Designing a minibinder against a Leviviricetes coat protein

The target is a coat protein from Leviviricetes: MFSDPISVLYEGAAHNHARTSADNPSTFTYVDETDGVTQTVSVRQTTSKSRFRHEFRISRSKIAADPITLANGEIGASVYLVIDEPRAGFTDTDLNDIAASLFKYLSGAAPSDTTNVLKLLTGEY

The starting binder is: GYVRIYLIIIDSDPNGEARIAAVIRITVGDDDDDDDEFNRWFRALDRALDNGDDQEVRRILDS

All structures and binding changes here are computed, not measured, with each outcome reflecting how a structure prediction model scores that variant's interface.

What happens if the first trial swaps V3→A and T27→P in the binder? V3, on the first strand, rests against target residues E85, F90 and L95, while T27, on the second, has no steady contact. The modelled interaction gets much stronger, and this becomes the parent sequence. A3 keeps the same partners, and binder I5 and V28 gain target L95, though binder I24 loses target L102. A smaller side chain may let the strands settle closer, but the proline could also contribute.

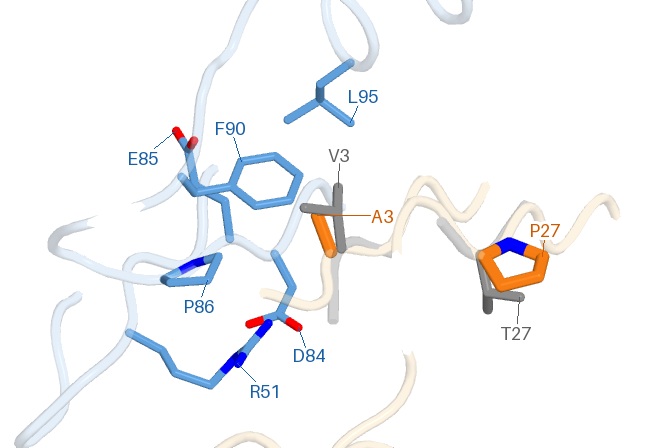
V3→A and T27→P with target E85, F90 and L95, with old side chains gray, new ones orange and target residues blue. Throughout, dashed lines are the polar contacts of just the one model drawn; only those that persist from model to model count as bonds in the text.

How about G1→M with F38→R? G1 grazes the target's P86 and F90, and F38, in the first helix, lies across target T46–S48 and R51–R53. The pair underperforms in silico. M1 gains contacts, but R38 touches only target S50, and binder R4 loses its salt bridge to target D84. A positive charge probably sits poorly among the target's arginines.

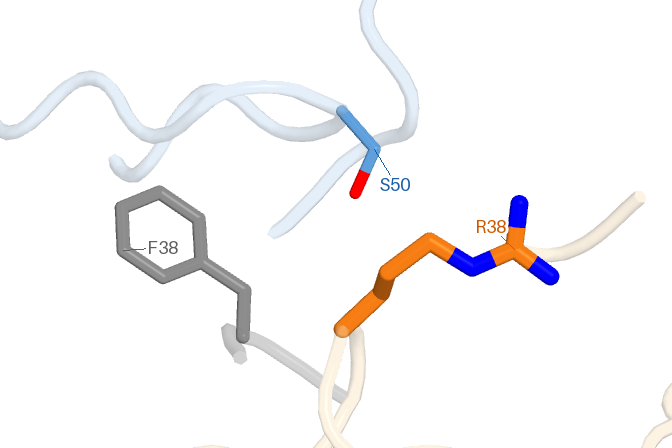
F38→R with target S50, the old binder laid onto the new pose.

Suppose G1→S comes with S12→E, where binder S12 makes a backbone hydrogen bond to target G76. What then? The score is essentially unchanged, and the parent stays. S1 leans on target F90, and E12 keeps the bond, which needs no particular side chain.

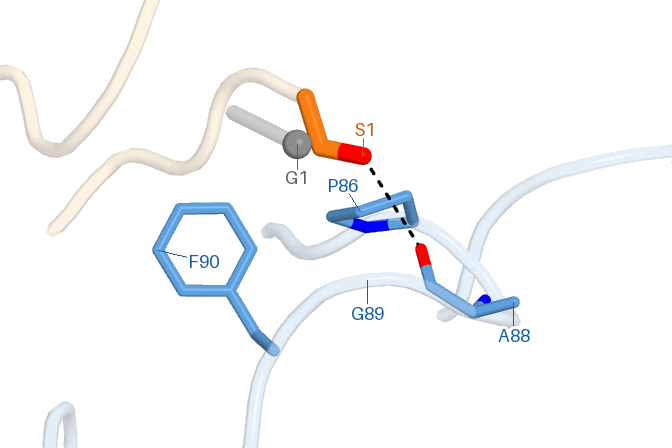
G1→S with target P86, A88, G89 and F90.

What does D36→W do? This binder loop aspartate hydrogen-bonds to target S48 and S50 and lies against R51. The swap is predicted to destabilize the complex severely. W36 finds no steady partner, and binder D34 and E37 lose contacts too. Tryptophan apparently cannot replace a small hydrogen-bond acceptor here.

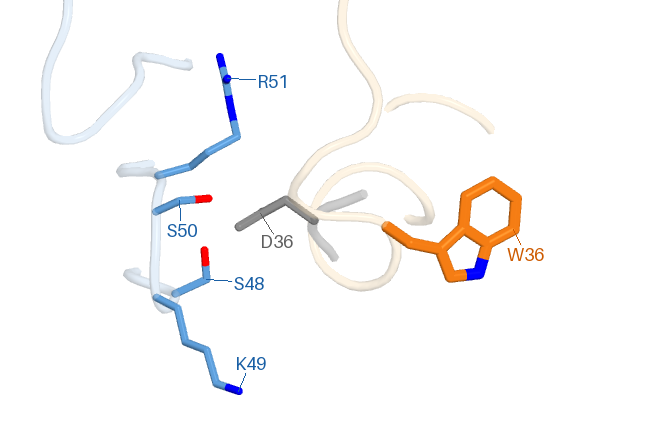
D36→W with target S48, K49, S50 and R51.

On the binder's second strand, I26 touches target I98, and V28 touches L95 and I98. What follows from I26→Y and V28→T? By the model, binding becomes far less likely. Y26 still reaches I98, but T28 loses its hold. Both swaps bring hydroxyls to a greasy patch, and either could be responsible.

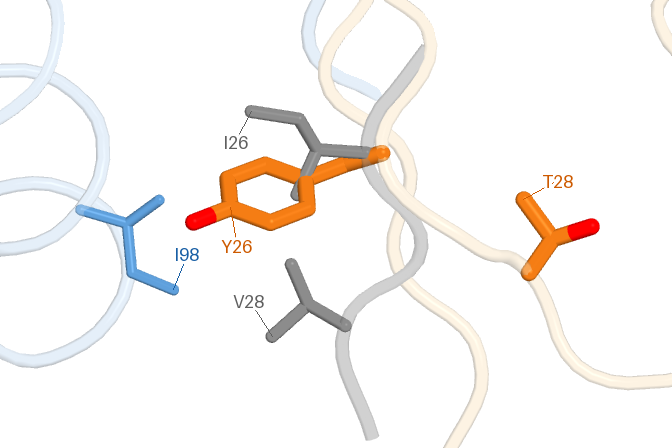
V28→T and I26→Y with target I98, the old binder laid onto the new pose.

What of L7→F with L61→M? Binder L7 sits against target L81, and L61, in the second helix, against target Y80. The variant is inferior by the score. F7 contacts target V79 instead, while M61 stays on Y80. All four side chains are hydrophobic, so shape may be the issue.

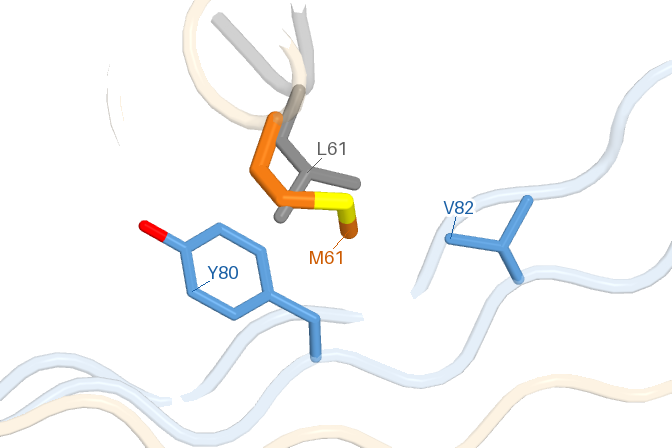
L61→M with target Y80 and V82.

How do I10→V, P14→A and F38→I fare together? I10 pairs its backbone with target S78 and touches Y80, P14 meets target G73 and I75, and F38 covers the patch around target R51. The modelled interaction gets stronger, and all three enter the parent sequence. V10 keeps its contacts, A14 only brushes the target, and I38 retains all but target T47. These contacts do not explain the gain.

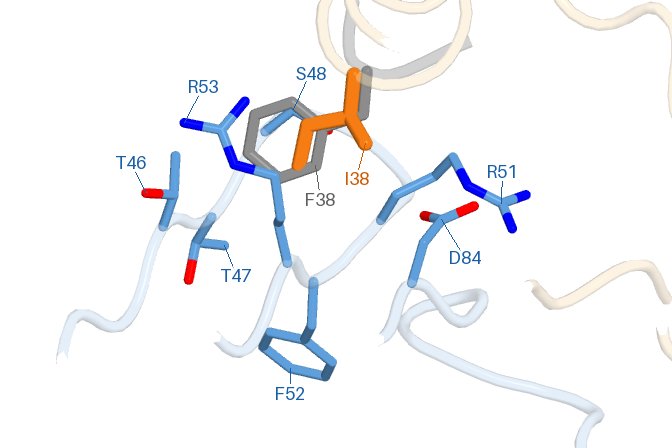
F38→I with target T46–S48, R51–R53 and D84.

Binder L61 now touches target Y80 and makes a backbone hydrogen bond to target R44. What if we try L61→W? It underperforms badly in silico. W61 reaches target Y80 and V82, but the bond disappears and binder W41 loses V82. The large ring may be crowding its neighbour.

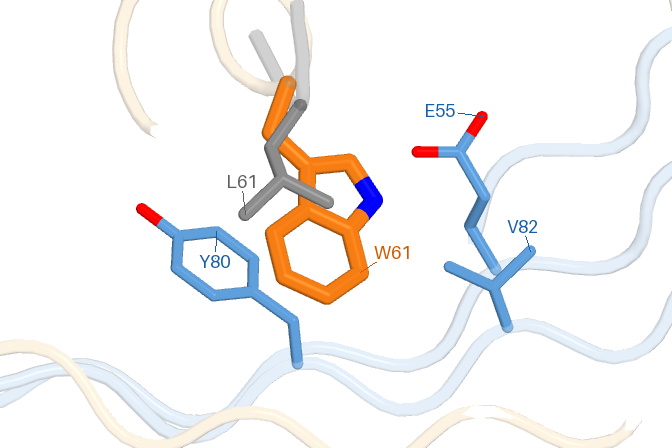
L61→W with target E55, Y80 and V82.

Next come Y6→E and S63→D, at binder residues whose backbones bond to target V82 and R44, respectively. What would you expect? Binding is much less likely, by the model, which cannot place the binder reliably. With no contacts to trust, we can only suspect that replacing an aromatic strand residue with a charge unsettles the fold.

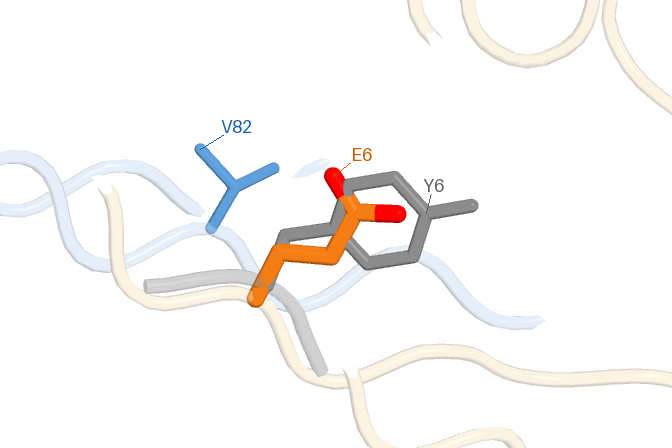
Y6→E with target V82.

And I8→K with V10→P? Binder I8 and V10 pair their backbones with target Y80 and S78, and V10 also leans on Y80. The score is far inferior, again without a dependable binding arrangement. Proline lacks the amide hydrogen used in strand pairing, a plausible cause, although the lysine may contribute.

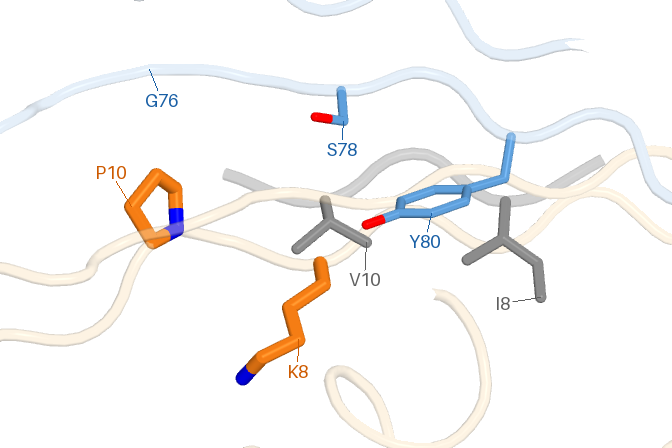
V10→P and I8→K with target G76, S78 and Y80, the variant laid onto the earlier design's pose.

What about D36→H, at the binder aspartate that bonds to target S48 and S50? The modelled interaction gets much weaker. H36 makes no lasting contact, and binder E37 and I38 shed some of theirs. Polarity alone seems insufficient, and aspartate's shape or charge probably matters.

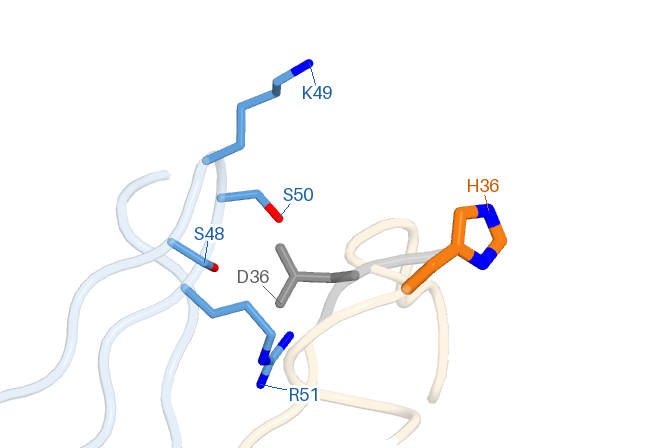
D36→H with target S48, K49, S50 and R51.

Where do I5→M, I9→L and V10→I lead? Binder I5 nestles among target I83, L95, I98 and A99, I9 meets target V79 and L121, and V10 lies on target Y80. The trio is predicted to destabilize the complex. L9 and I10 keep their partners, but M5 trades L95 and I98 for target L81. Weaker packing on the target's helix is a likely explanation.

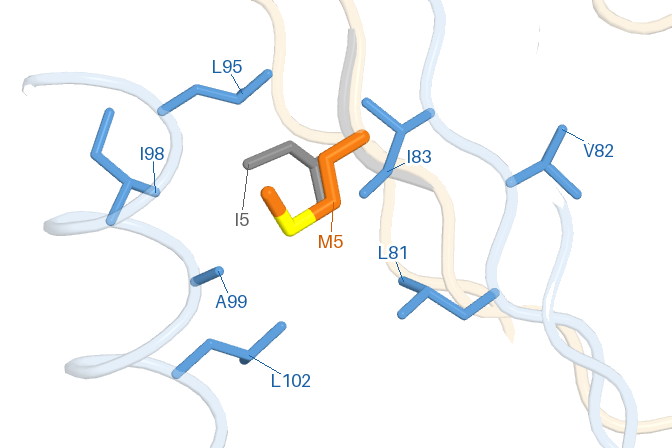
I5→M with target L81, I83, L95, I98 and A99.

Consider L7→G, I8→M and D62→R. Binder L7 touches target V79 and L81, I8 pairs with target Y80, and D62 forms a salt bridge to target R57 and a hydrogen bond to Y80. What results? The variant falls far below its parent in silico. M8 keeps the pairing, but G7 loses the packing and R62 turns to target E74. That new salt bridge seemingly cannot repay the losses.

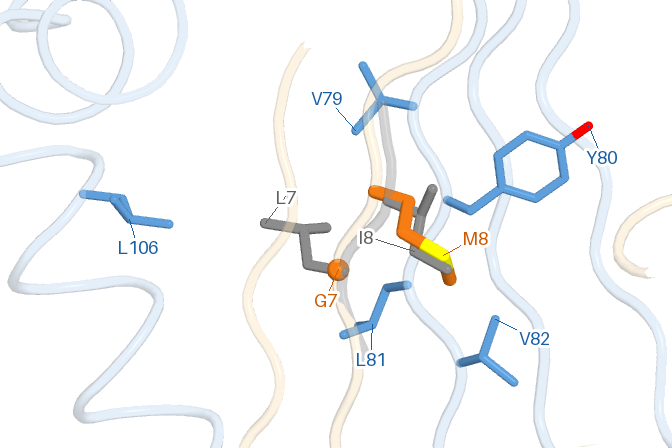
I8→M and L7→G with target V79, Y80, L81, V82 and L106.

What does S12→E do alone, where the binder's backbone bonds to target G76? The score stays about level, and the swap is not kept. The bond persists, again suggesting that this side chain matters little.

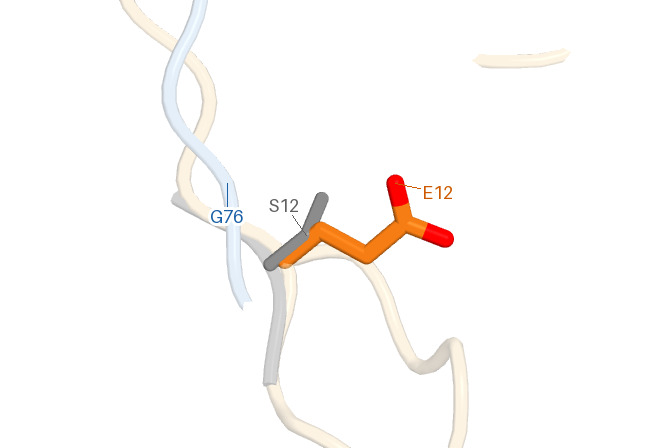
S12→E with target G76.

How would I9→V, I38→M and S63→F go? Binder I9 contacts target V79 and L121, I38 covers the patch including target F52, and S63's backbone bonds to target R44. By the model, the variant is much less likely to bind. F63 gains a broad footprint, including target E55 and R57, but V9 loses L121 and M38 loses F52. More contacts need not mean a better fit, and no single swap can be blamed.

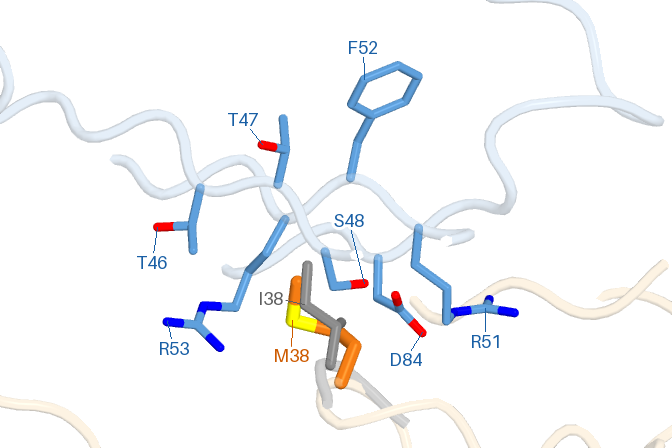
I38→M with target T46–S48, R51–R53 and D84.

What comes of G1→W, Y2→L and Y6→M? G1 skims target P86 and F90, while the backbones of Y2 and Y6 bond to target R51 and V82. The modelled interaction weakens sharply. Both bonds survive and W1 gains packing, so the contacts leave this unexplained. Perhaps the tyrosines support the binder's own fold.

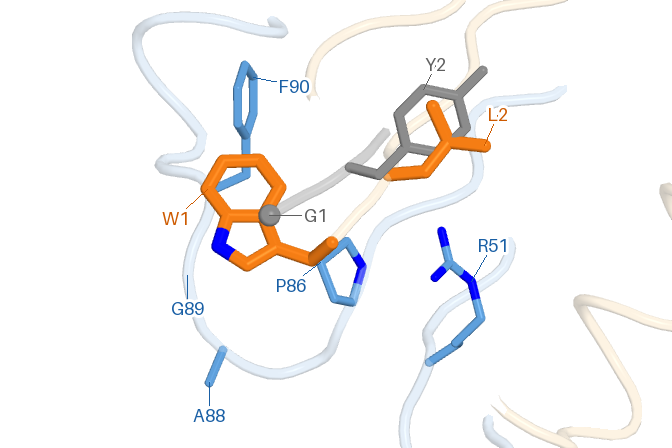
Y2→L and G1→W with target R51, P86, A88, G89 and F90.

Take R4→K, S12→Q and D36→N. Binder R4 pairs with and forms a salt bridge to target D84, S12 pairs with target G76, and D36 grips target S48 and S50. How does this compare? It is far inferior by the score. Q12 adds a bond to target E74, but K4 loses the salt bridge and N36 keeps just its bond to S50. Even close chemical relatives may miss the required geometry or charge.

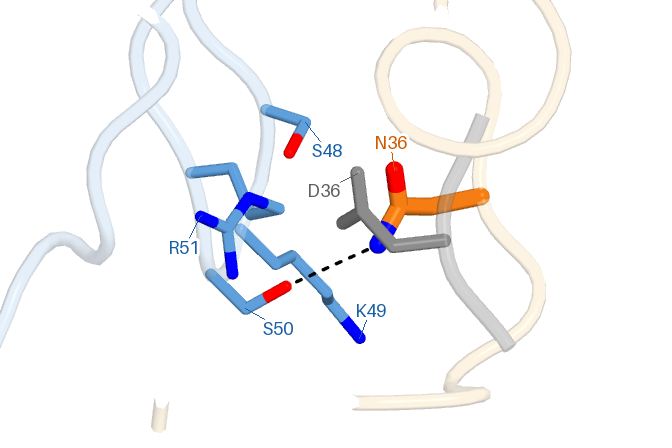
D36→N with target S48, K49, S50 and R51.

Binder V28 now rests on target F90 and I98. What does V28→L bring? The swap is predicted to stabilize the complex and joins the parent sequence. L28 has the same partners, and elsewhere small gains and losses are mixed. The longer side chain may fill this hydrophobic patch more snugly.

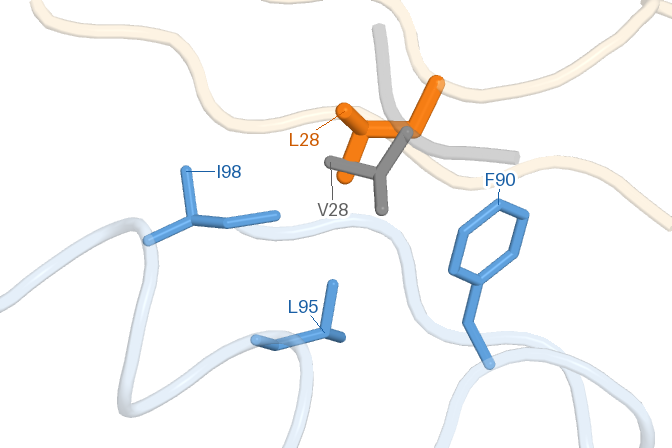
V28→L with target F90, L95 and I98.

What happens with A3→M and A21→L? Binder A3 touches target F90, and A21 just reaches target L121. The pair underperforms heavily in silico. L21 remains peripheral, while M3 adds target E85 and L95 and binder L28 loses F90. Methionine may displace L28, consistent with a preference for a small residue at position 3.

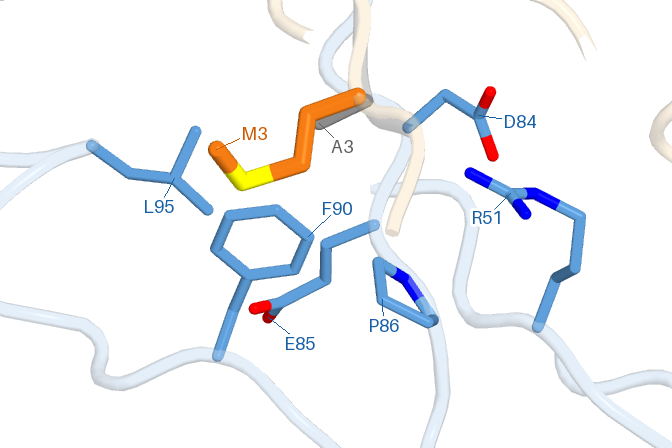
A3→M with target R51, D84, E85, P86, F90 and L95.

The best design overall carries V3→A, I10→V, P14→A, T27→P, V28→L and F38→I. It is far superior to the start by the score, with a confidently predicted interface: GYARIYLIIVDSDANGEARIAAVIRIPLGDDDDDDDEINRWFRALDRALDNGDDQEVRRILDS

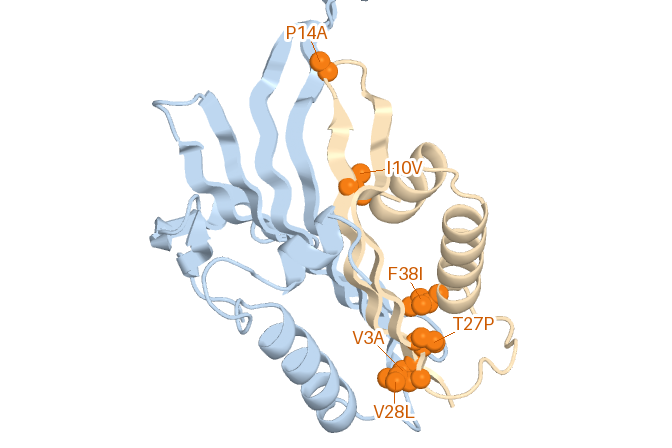
The final complex, with the target pale blue, the binder pale orange and side chains that differ from the start as orange spheres.

So what does this target want? The predictions favor an unbroken binder strand whose positions 4, 6, 8, 10 and 12 pair with the target from D84 back to G76. They favor aliphatic side chains at binder positions 5, 7, 9, 26 and 28 against the hydrophobic surface formed by target V79, L81, I83, F90, L95 and I98, probably with a small residue at 3. Binder I38, W41 and F42 cover the area around target R53.

Single swaps give the clearest evidence, favoring aspartate at binder position 36 for the target's S48–R51 turn, leucine over valine at 28, and leucine over tryptophan at 61. Grouped swaps suggest keeping binder Y2 and Y6, along with the salt bridges from R4 to target D84 and from D62 to target R57. They also argue against proline or glycine within the paired strand, polar groups on the hydrophobic patch, a positive charge at 38, and bulk that adds contacts at a neighbour's expense.